The target is a YlbF family regulator from unclassified Gemmatimonadota.

Target sequence: MIPQKAEDLGRQIGQTEEYQALKRAQDRLQGAKELATQLRRLQELAEALDRAMERGETPSEADRTAYEQVLSQVQGDPVYQGMVVAQANFDKLMVRVNEHILDGIRKGVASPIITLS

Starting minibinder sequence: SNNSSSDEIKEILEQMLNFVQRKLEKAIRRLERAKASGDADPEEESRLERIIRLLTMMIIALARFLSALQ

A model of the two together, with the target as the first chain:
């Protein structure tokens, strides 16, 4: 039965290292106060750049440098990086799963009806 | 029972992505106007180009993170 086999597949996917690593990364996000603080600071710096541009000015080198530094800190944050990696690994797993499902669909359609000419 | 840090981070990411996209559009329009005027300051054009690159990199990073939270 298709519903039963789909649930069995889902249970096995839920037991994979890829899925469990994604869940652990999501759990770390719940306590990620430093990452949230860095993101708020990045937002403030983006708003400062915008205020300069709204006045017809070019933002200063100091403001641009501060923005780049905080962006680098966000991109290097372990919680952020862990989420990116875990999601990418799970996405690769699901691509492989979908490929096997598609292969199975093709085999199901390929029931032979031999046409003799 | 409460997912407040995760919800706060997602909301910040969504707000920032929307904001940065609007600012990238403004920076591109400003650069286009500066080039069209013919009296453009090369230093200002260079600064705008660096800002556009930075905003583009930020959009990519924010979109990737937001996608991971879906």

Every binding verdict here is computed from a predicted structure, and nothing is measured.

## Round 1: Ile9 and Met58

Ile9→Met alters the binder's first helix and Met58→Tyr its second. The starting design has no reliable placement on the target, so neither residue has assignable contacts. Relative to this parent sequence, predicted binding deteriorates. The variant cannot be placed either, leaving the decline unexplained.

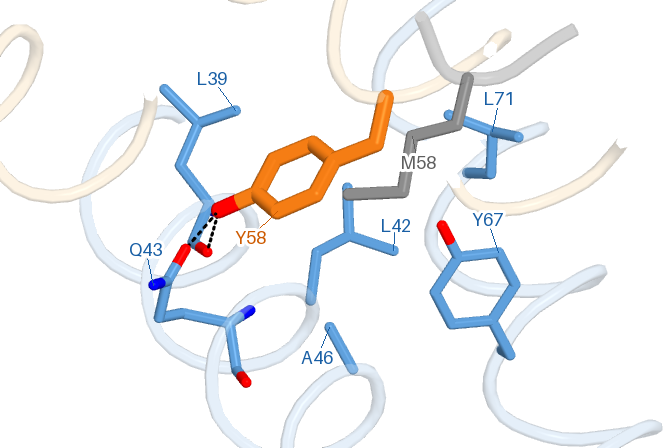
Met58→Tyr, with the old side chain gray, the new one orange and target residues, including Leu42, Tyr67 and Leu71, blue. In every panel, a dashed line is a polar contact in that particular model; the text counts only contacts that most of the models share.

## Round 2: Ile9, Met16 and Arg30

Ile9→Gln, Met16→Ile and Arg30→Leu all fall in the first helix, again without known contacts. Against the parent sequence, the variant loses on predicted affinity. No dependable pose emerges to suggest why, and the starting design stays.

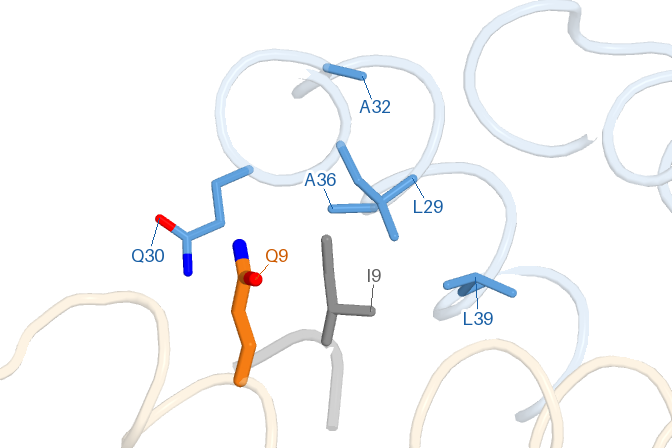
Ile9→Gln with target Leu29, Ala36 and Leu39.

## Round 3: Val20 and Leu54

Val20→His and Leu54→Arg each replace a hydrophobic residue with a polar one, one per helix. In their presence, modelled binding appears greatly enhanced, and both enter the parent sequence.

The binder now adopts a defined pose, although His20 only grazes target Gln43 and Arg54 has no consistent partner. Removing hydrophobic surface may discourage competing arrangements, but the contacts neither explain the gain nor single out one mutation.

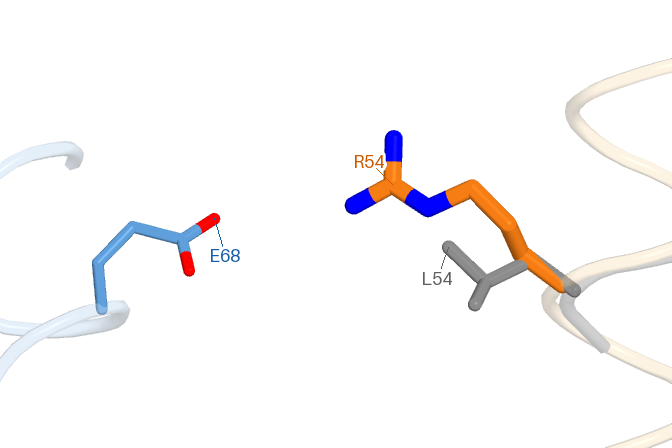
Leu54→Arg with target Glu68, the old binder overlaid on the new pose.

## Round 4: Ile9, Lys23 and Phe65

The mutations are Ile9→Leu, Lys23→Leu and Phe65→Ser. Ile9 rests against target Leu35, Ala36 and Leu39, Lys23 forms a salt bridge with target Asp50, and Phe65, on the second helix, meets target Leu29, Tyr80 and Met83.

The computed call is far worse, with no reliable pose. Taking an aromatic ring off a hydrophobic patch is a plausible cause, though the three effects cannot be separated.

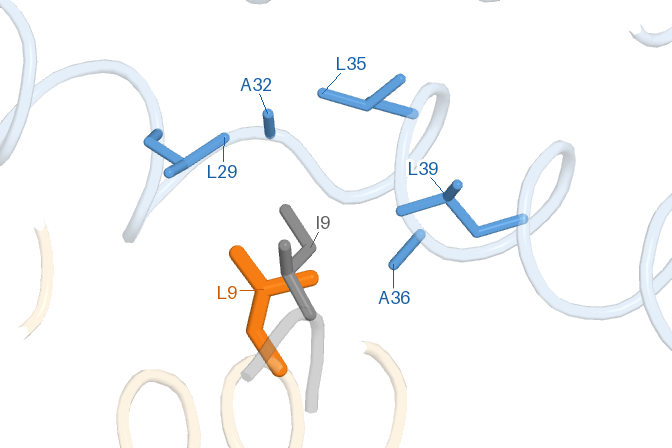
Ile9→Leu with target Leu35, Ala36 and Leu39.

## Round 5: Ser5, Ile12 and Lys23

Ser5→Ala, Ile12→Val and Lys23→Arg run along the first helix. Ser5 touches target Gly31 and Ala32, Ile12 lies against target Leu39 and Arg40, and Lys23 pairs with target Asp50.

Predicted binding deteriorates sharply, and the placement becomes uncertain. Valine may be too short to fill isoleucine's space, but any of these conservative mutations could contribute.

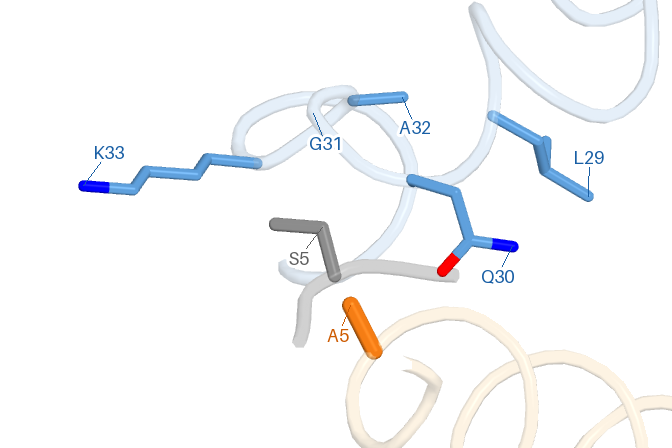
Ser5→Ala with target Gly31 and Ala32.

## Round 6: Phe19

Phe19→Leu shrinks a first-helix side chain that covers target Gln43, Ala46, Glu47 and Asp50. The variant loses to the parent sequence on expected affinity.

Leu19 keeps all those partners except Gln43, which binder Ile12 and Gln15 pick up. In this background, the rearrangement apparently does not make up for the ring's broader surface.

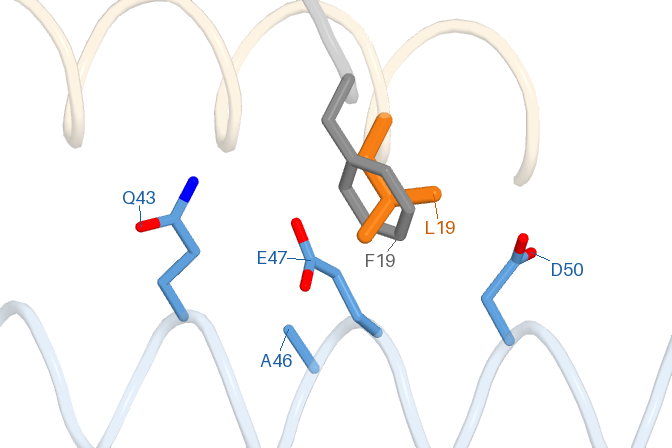
Phe19→Leu with target Gln43, Ala46, Glu47 and Asp50.

## Round 7: Gln15

Gln15→Ile replaces a first-helix residue that only brushes target Gln43. With it, modelled binding appears greatly diminished, and no clear pose remains. So light a contact does not explain the loss, though a branched hydrophobic side chain may suit this polar edge poorly.

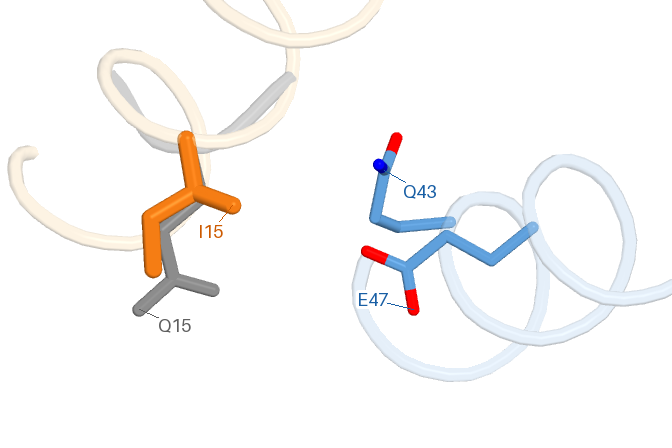
Gln15→Ile with target Gln43 and Glu47, the variant overlaid on the earlier pose.

## Round 8: Phe65

Phe65→His changes the ring lying against target Leu29, Tyr80 and Met83. The predicted call is far worse, and the binder has no settled position. Histidine is smaller and more polar, so this single mutation suggests that the patch needs hydrophobic bulk.

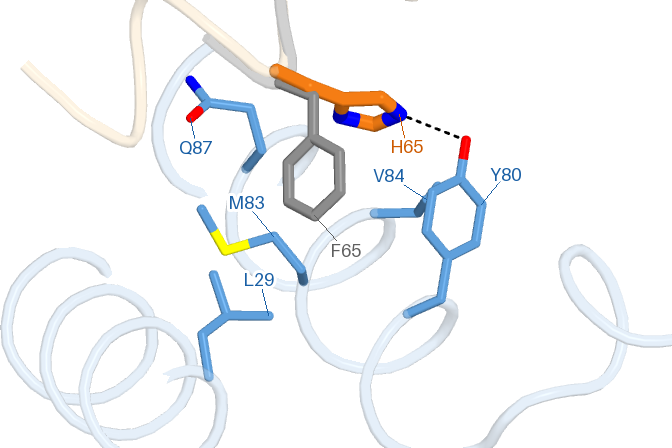
Phe65→His with target Leu29, Tyr80 and Met83.

## Round 9: Phe19

Phe19→Arg puts a positive charge where the ring meets target Gln43, Ala46, Glu47 and Asp50. Relative to the parent sequence, computed binding deteriorates steeply, without a trustworthy pose. Despite the nearby acids, the surface around target Ala46 seems to prefer nonpolar cover.

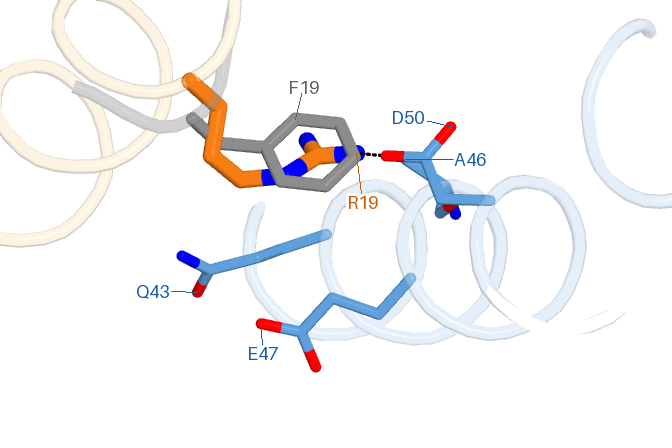
Phe19→Arg with target Ala46, Glu47 and Asp50.

## Round 10: Met16, Arg30 and Met58

This round combines Met16→Arg, Arg30→Gln and Met58→Pro. Met16 sits against target Leu39 and Gln43, Arg30 has no regular partner, and Met58 skims target Tyr67 and Leu71.

The variant loses heavily on predicted affinity and cannot be placed reliably. A charge beside target leucines and a proline within the second helix are both plausible causes.

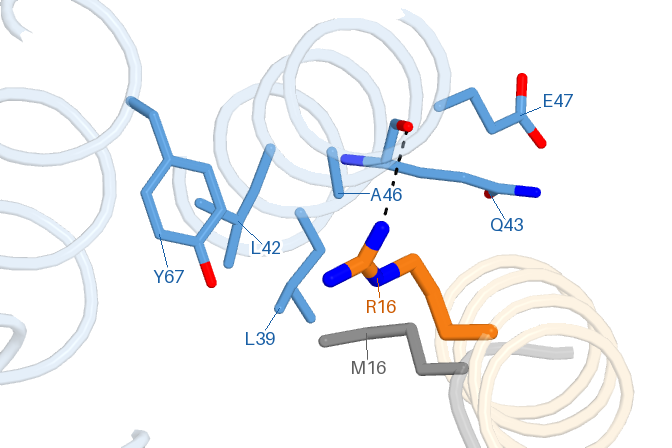
Met16→Arg with target Leu39, Leu42 and Gln43.

## Round 11: Met16

Met16→Leu exchanges the flexible side chain on target Leu39 and Gln43 for a branched one. In its presence, modelled binding appears enhanced, and the mutation is carried forward.

Leu16 contacts target Leu42 instead, probably fitting this hydrophobic stretch more snugly. Binder Glu8, Ile9 and Ile12 gain target Arg40, Leu29 and Gln43 respectively, while binder Ser5 and Ser6 lose contacts.

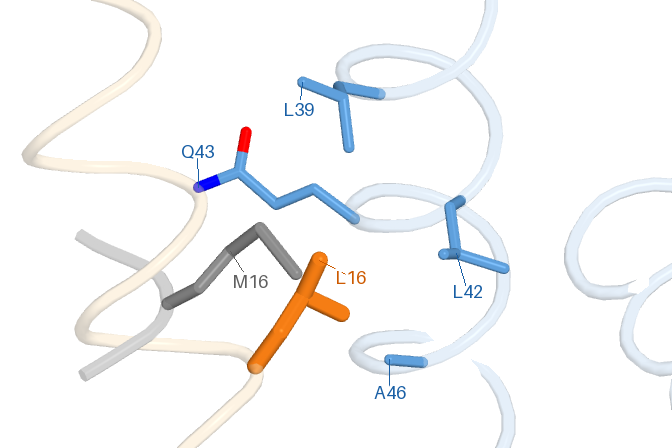
Met16→Leu with target Leu39, Leu42 and Gln43.

## Round 12: Arg22

Arg22→Phe replaces a first-helix residue that forms a salt bridge with target Asp50. The computed call is worse. Phe22 hardly reaches the aspartate, so the likely cost is a charge pair given up with little packing in return.

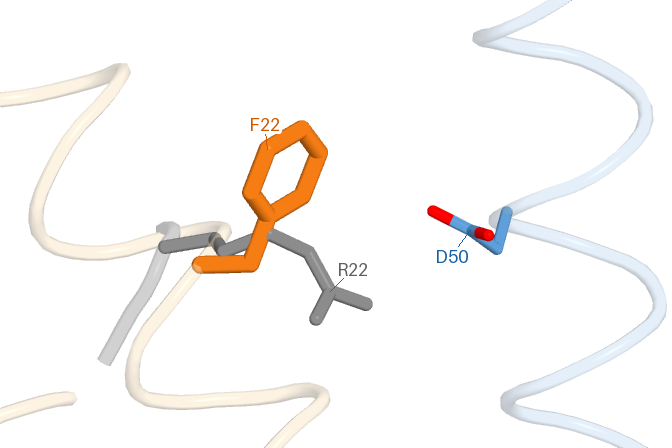
Arg22→Phe with target Asp50.

## Round 13: Arg22, Arg54 and Met58

The mutations are Arg22→Met, Arg54→Leu and Met58→Leu. Arg22 pairs with target Asp50, Arg54 lightly touches target Glu68, and Met58 rests on target Leu71.

Expected binding deteriorates greatly, and the pose is no longer dependable. Removing positive charges near two target acids may be responsible. Position 54 also reverts to its starting residue, but its share is not isolated.

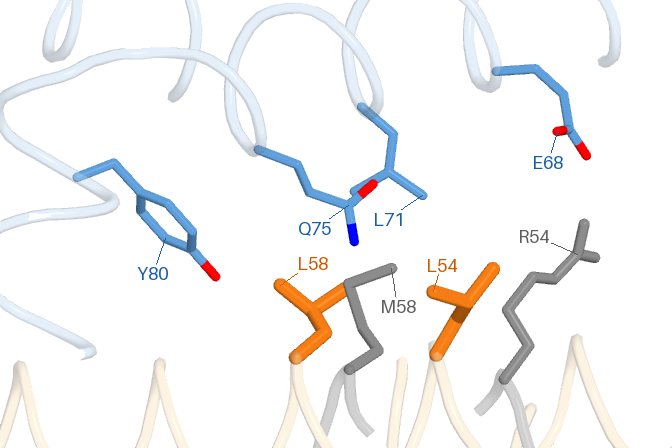
Met58→Leu and Arg54→Leu with target Glu68 and Leu71.

## Round 14: Phe19 and Ala68

Phe19→Val accompanies Ala68→Leu. Phe19 now spans target Ala46, Leu49, Asp50 and Tyr67. Ala68, near the second helix's end, touches target Met83 and Gln87 and makes backbone hydrogen bonds to target Gln26 and Gln87.

Against the parent sequence, the variant loses badly on predicted affinity. The pose shifts: Val19 retains only Ala46, Leu68 loses the bond to Gln87, and binder Ala61 and Arg64 leave target Val84. Too little bulk at 19, too much at 68, or both could account for this.

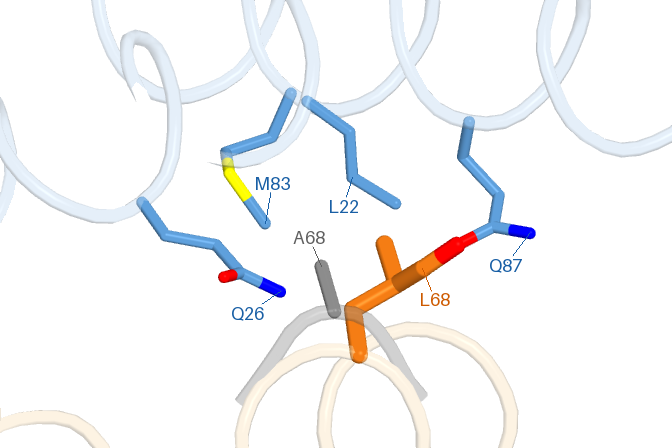
Ala68→Leu with target Gln26, Met83 and Gln87.

## Round 15: Phe19

Phe19→Tyr adds a hydroxyl to the ring contacting target Ala46, Leu49, Asp50 and Tyr67. With it, computed binding appears diminished. Tyr19 loses Leu49 and keeps the rest, suggesting that a polar tip fits this nonpolar spot less well.

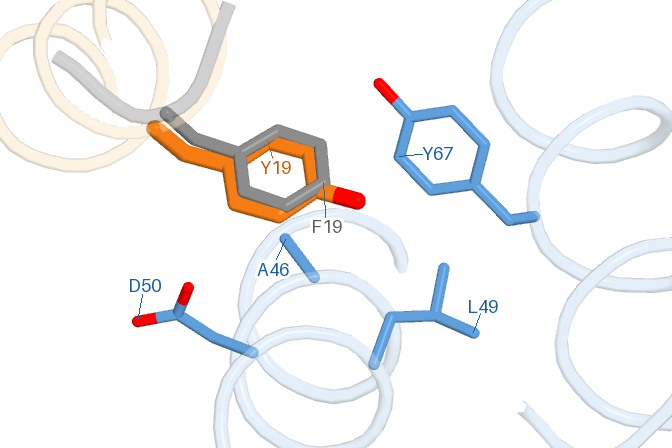
Phe19→Tyr with target Ala46, Leu49, Asp50 and Tyr67.

## Round 16: Phe19, Arg22 and Lys23

Phe19→Leu, Arg22→Lys and Lys23→Ile cluster on the first helix. Phe19 covers target Ala46, Leu49, Asp50 and Tyr67, Arg22 pairs with Asp50, and Lys23 by now has no lasting contact. The predicted call is better, and all three join the parent sequence.

Leu19 meets target Ala46, Glu47 and Asp50, Lys22 only grazes Asp50, and Ile23 lies against target Leu49 and Asp50. Since Phe19→Leu alone is unfavorable in round 6, Ile23 may compensate by covering Leu49. However, the background also differs at position 16, and no mutation can take sole credit.

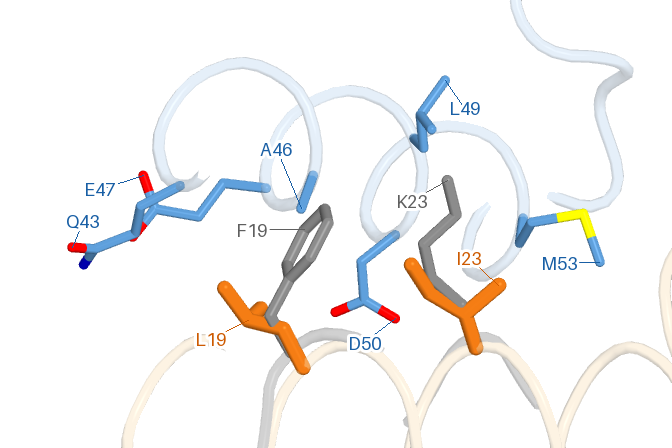
Phe19→Leu and Lys23→Ile with target Ala46, Leu49 and Asp50, the old binder overlaid on the new pose.

## Round 17: Ser6 and Leu16

Ser6→Ile and Leu16→His alter the first helix, where Ser6 touches target Leu29 and Gln30, and Leu16 touches target Leu42 and Gln43. Predicted binding deteriorates severely, no firm pose survives, and neither mutation is kept. As in round 10, a polar residue at 16 may disrupt hydrophobic packing, though added bulk at 6 could also matter.

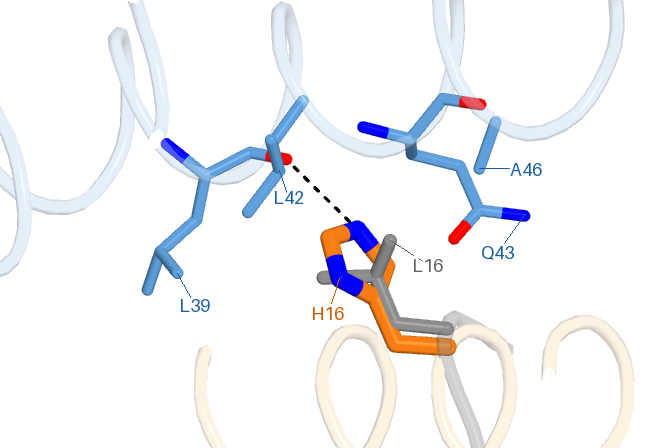
Leu16→His with target Leu39, Leu42 and Gln43.

## What this target wants

The best design comes from round 16 and is predicted to bind far better than the start, with a confidently modelled interface. It carries Met16→Leu, Phe19→Leu, Val20→His, Arg22→Lys, Lys23→Ile and Leu54→Arg.

Final sequence: SNNSSSDEIKEILEQLLNLHQKILEKAIRRLERAKASGDADPEEESRLERIIRRLTMMIIALARFLSALQ

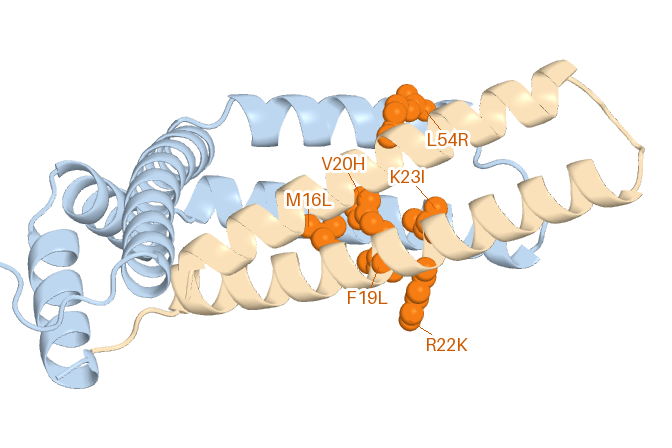
The final complex, with the target pale blue, the binder pale orange and side chains that differ from the start as orange spheres.

The predictions favor a hydrophobic stripe on the binder's first helix, where Ile9, Ile12, Leu13, Leu16, Leu19 and Ile23 follow the target helix from Leu35 to Asp50. On the second helix, they favor a large nonpolar ring at 65, facing target Leu29, Tyr80, Met83 and Val84. Binder Met58, Ala68 and Leu69 extend that surface.

Polar residues border this core in the model. Binder Glu8, Lys26 and Arg54 form salt bridges with target Arg40, Asp50 and Glu68 respectively. Binder Gln15 and His20 hydrogen-bond to target Gln43 and Tyr67, and binder Arg30 bonds to the target backbone at Met53 and Glu57.

Single mutations argue against histidine at 65, isoleucine at 15, phenylalanine at 22, and arginine or tyrosine at 19. Leucine at 19 is favored only alongside other changes. Polar residues at 16, proline at 58 and extra bulk at 68 also look unfavorable in the predictions, though that evidence comes only from combined mutations.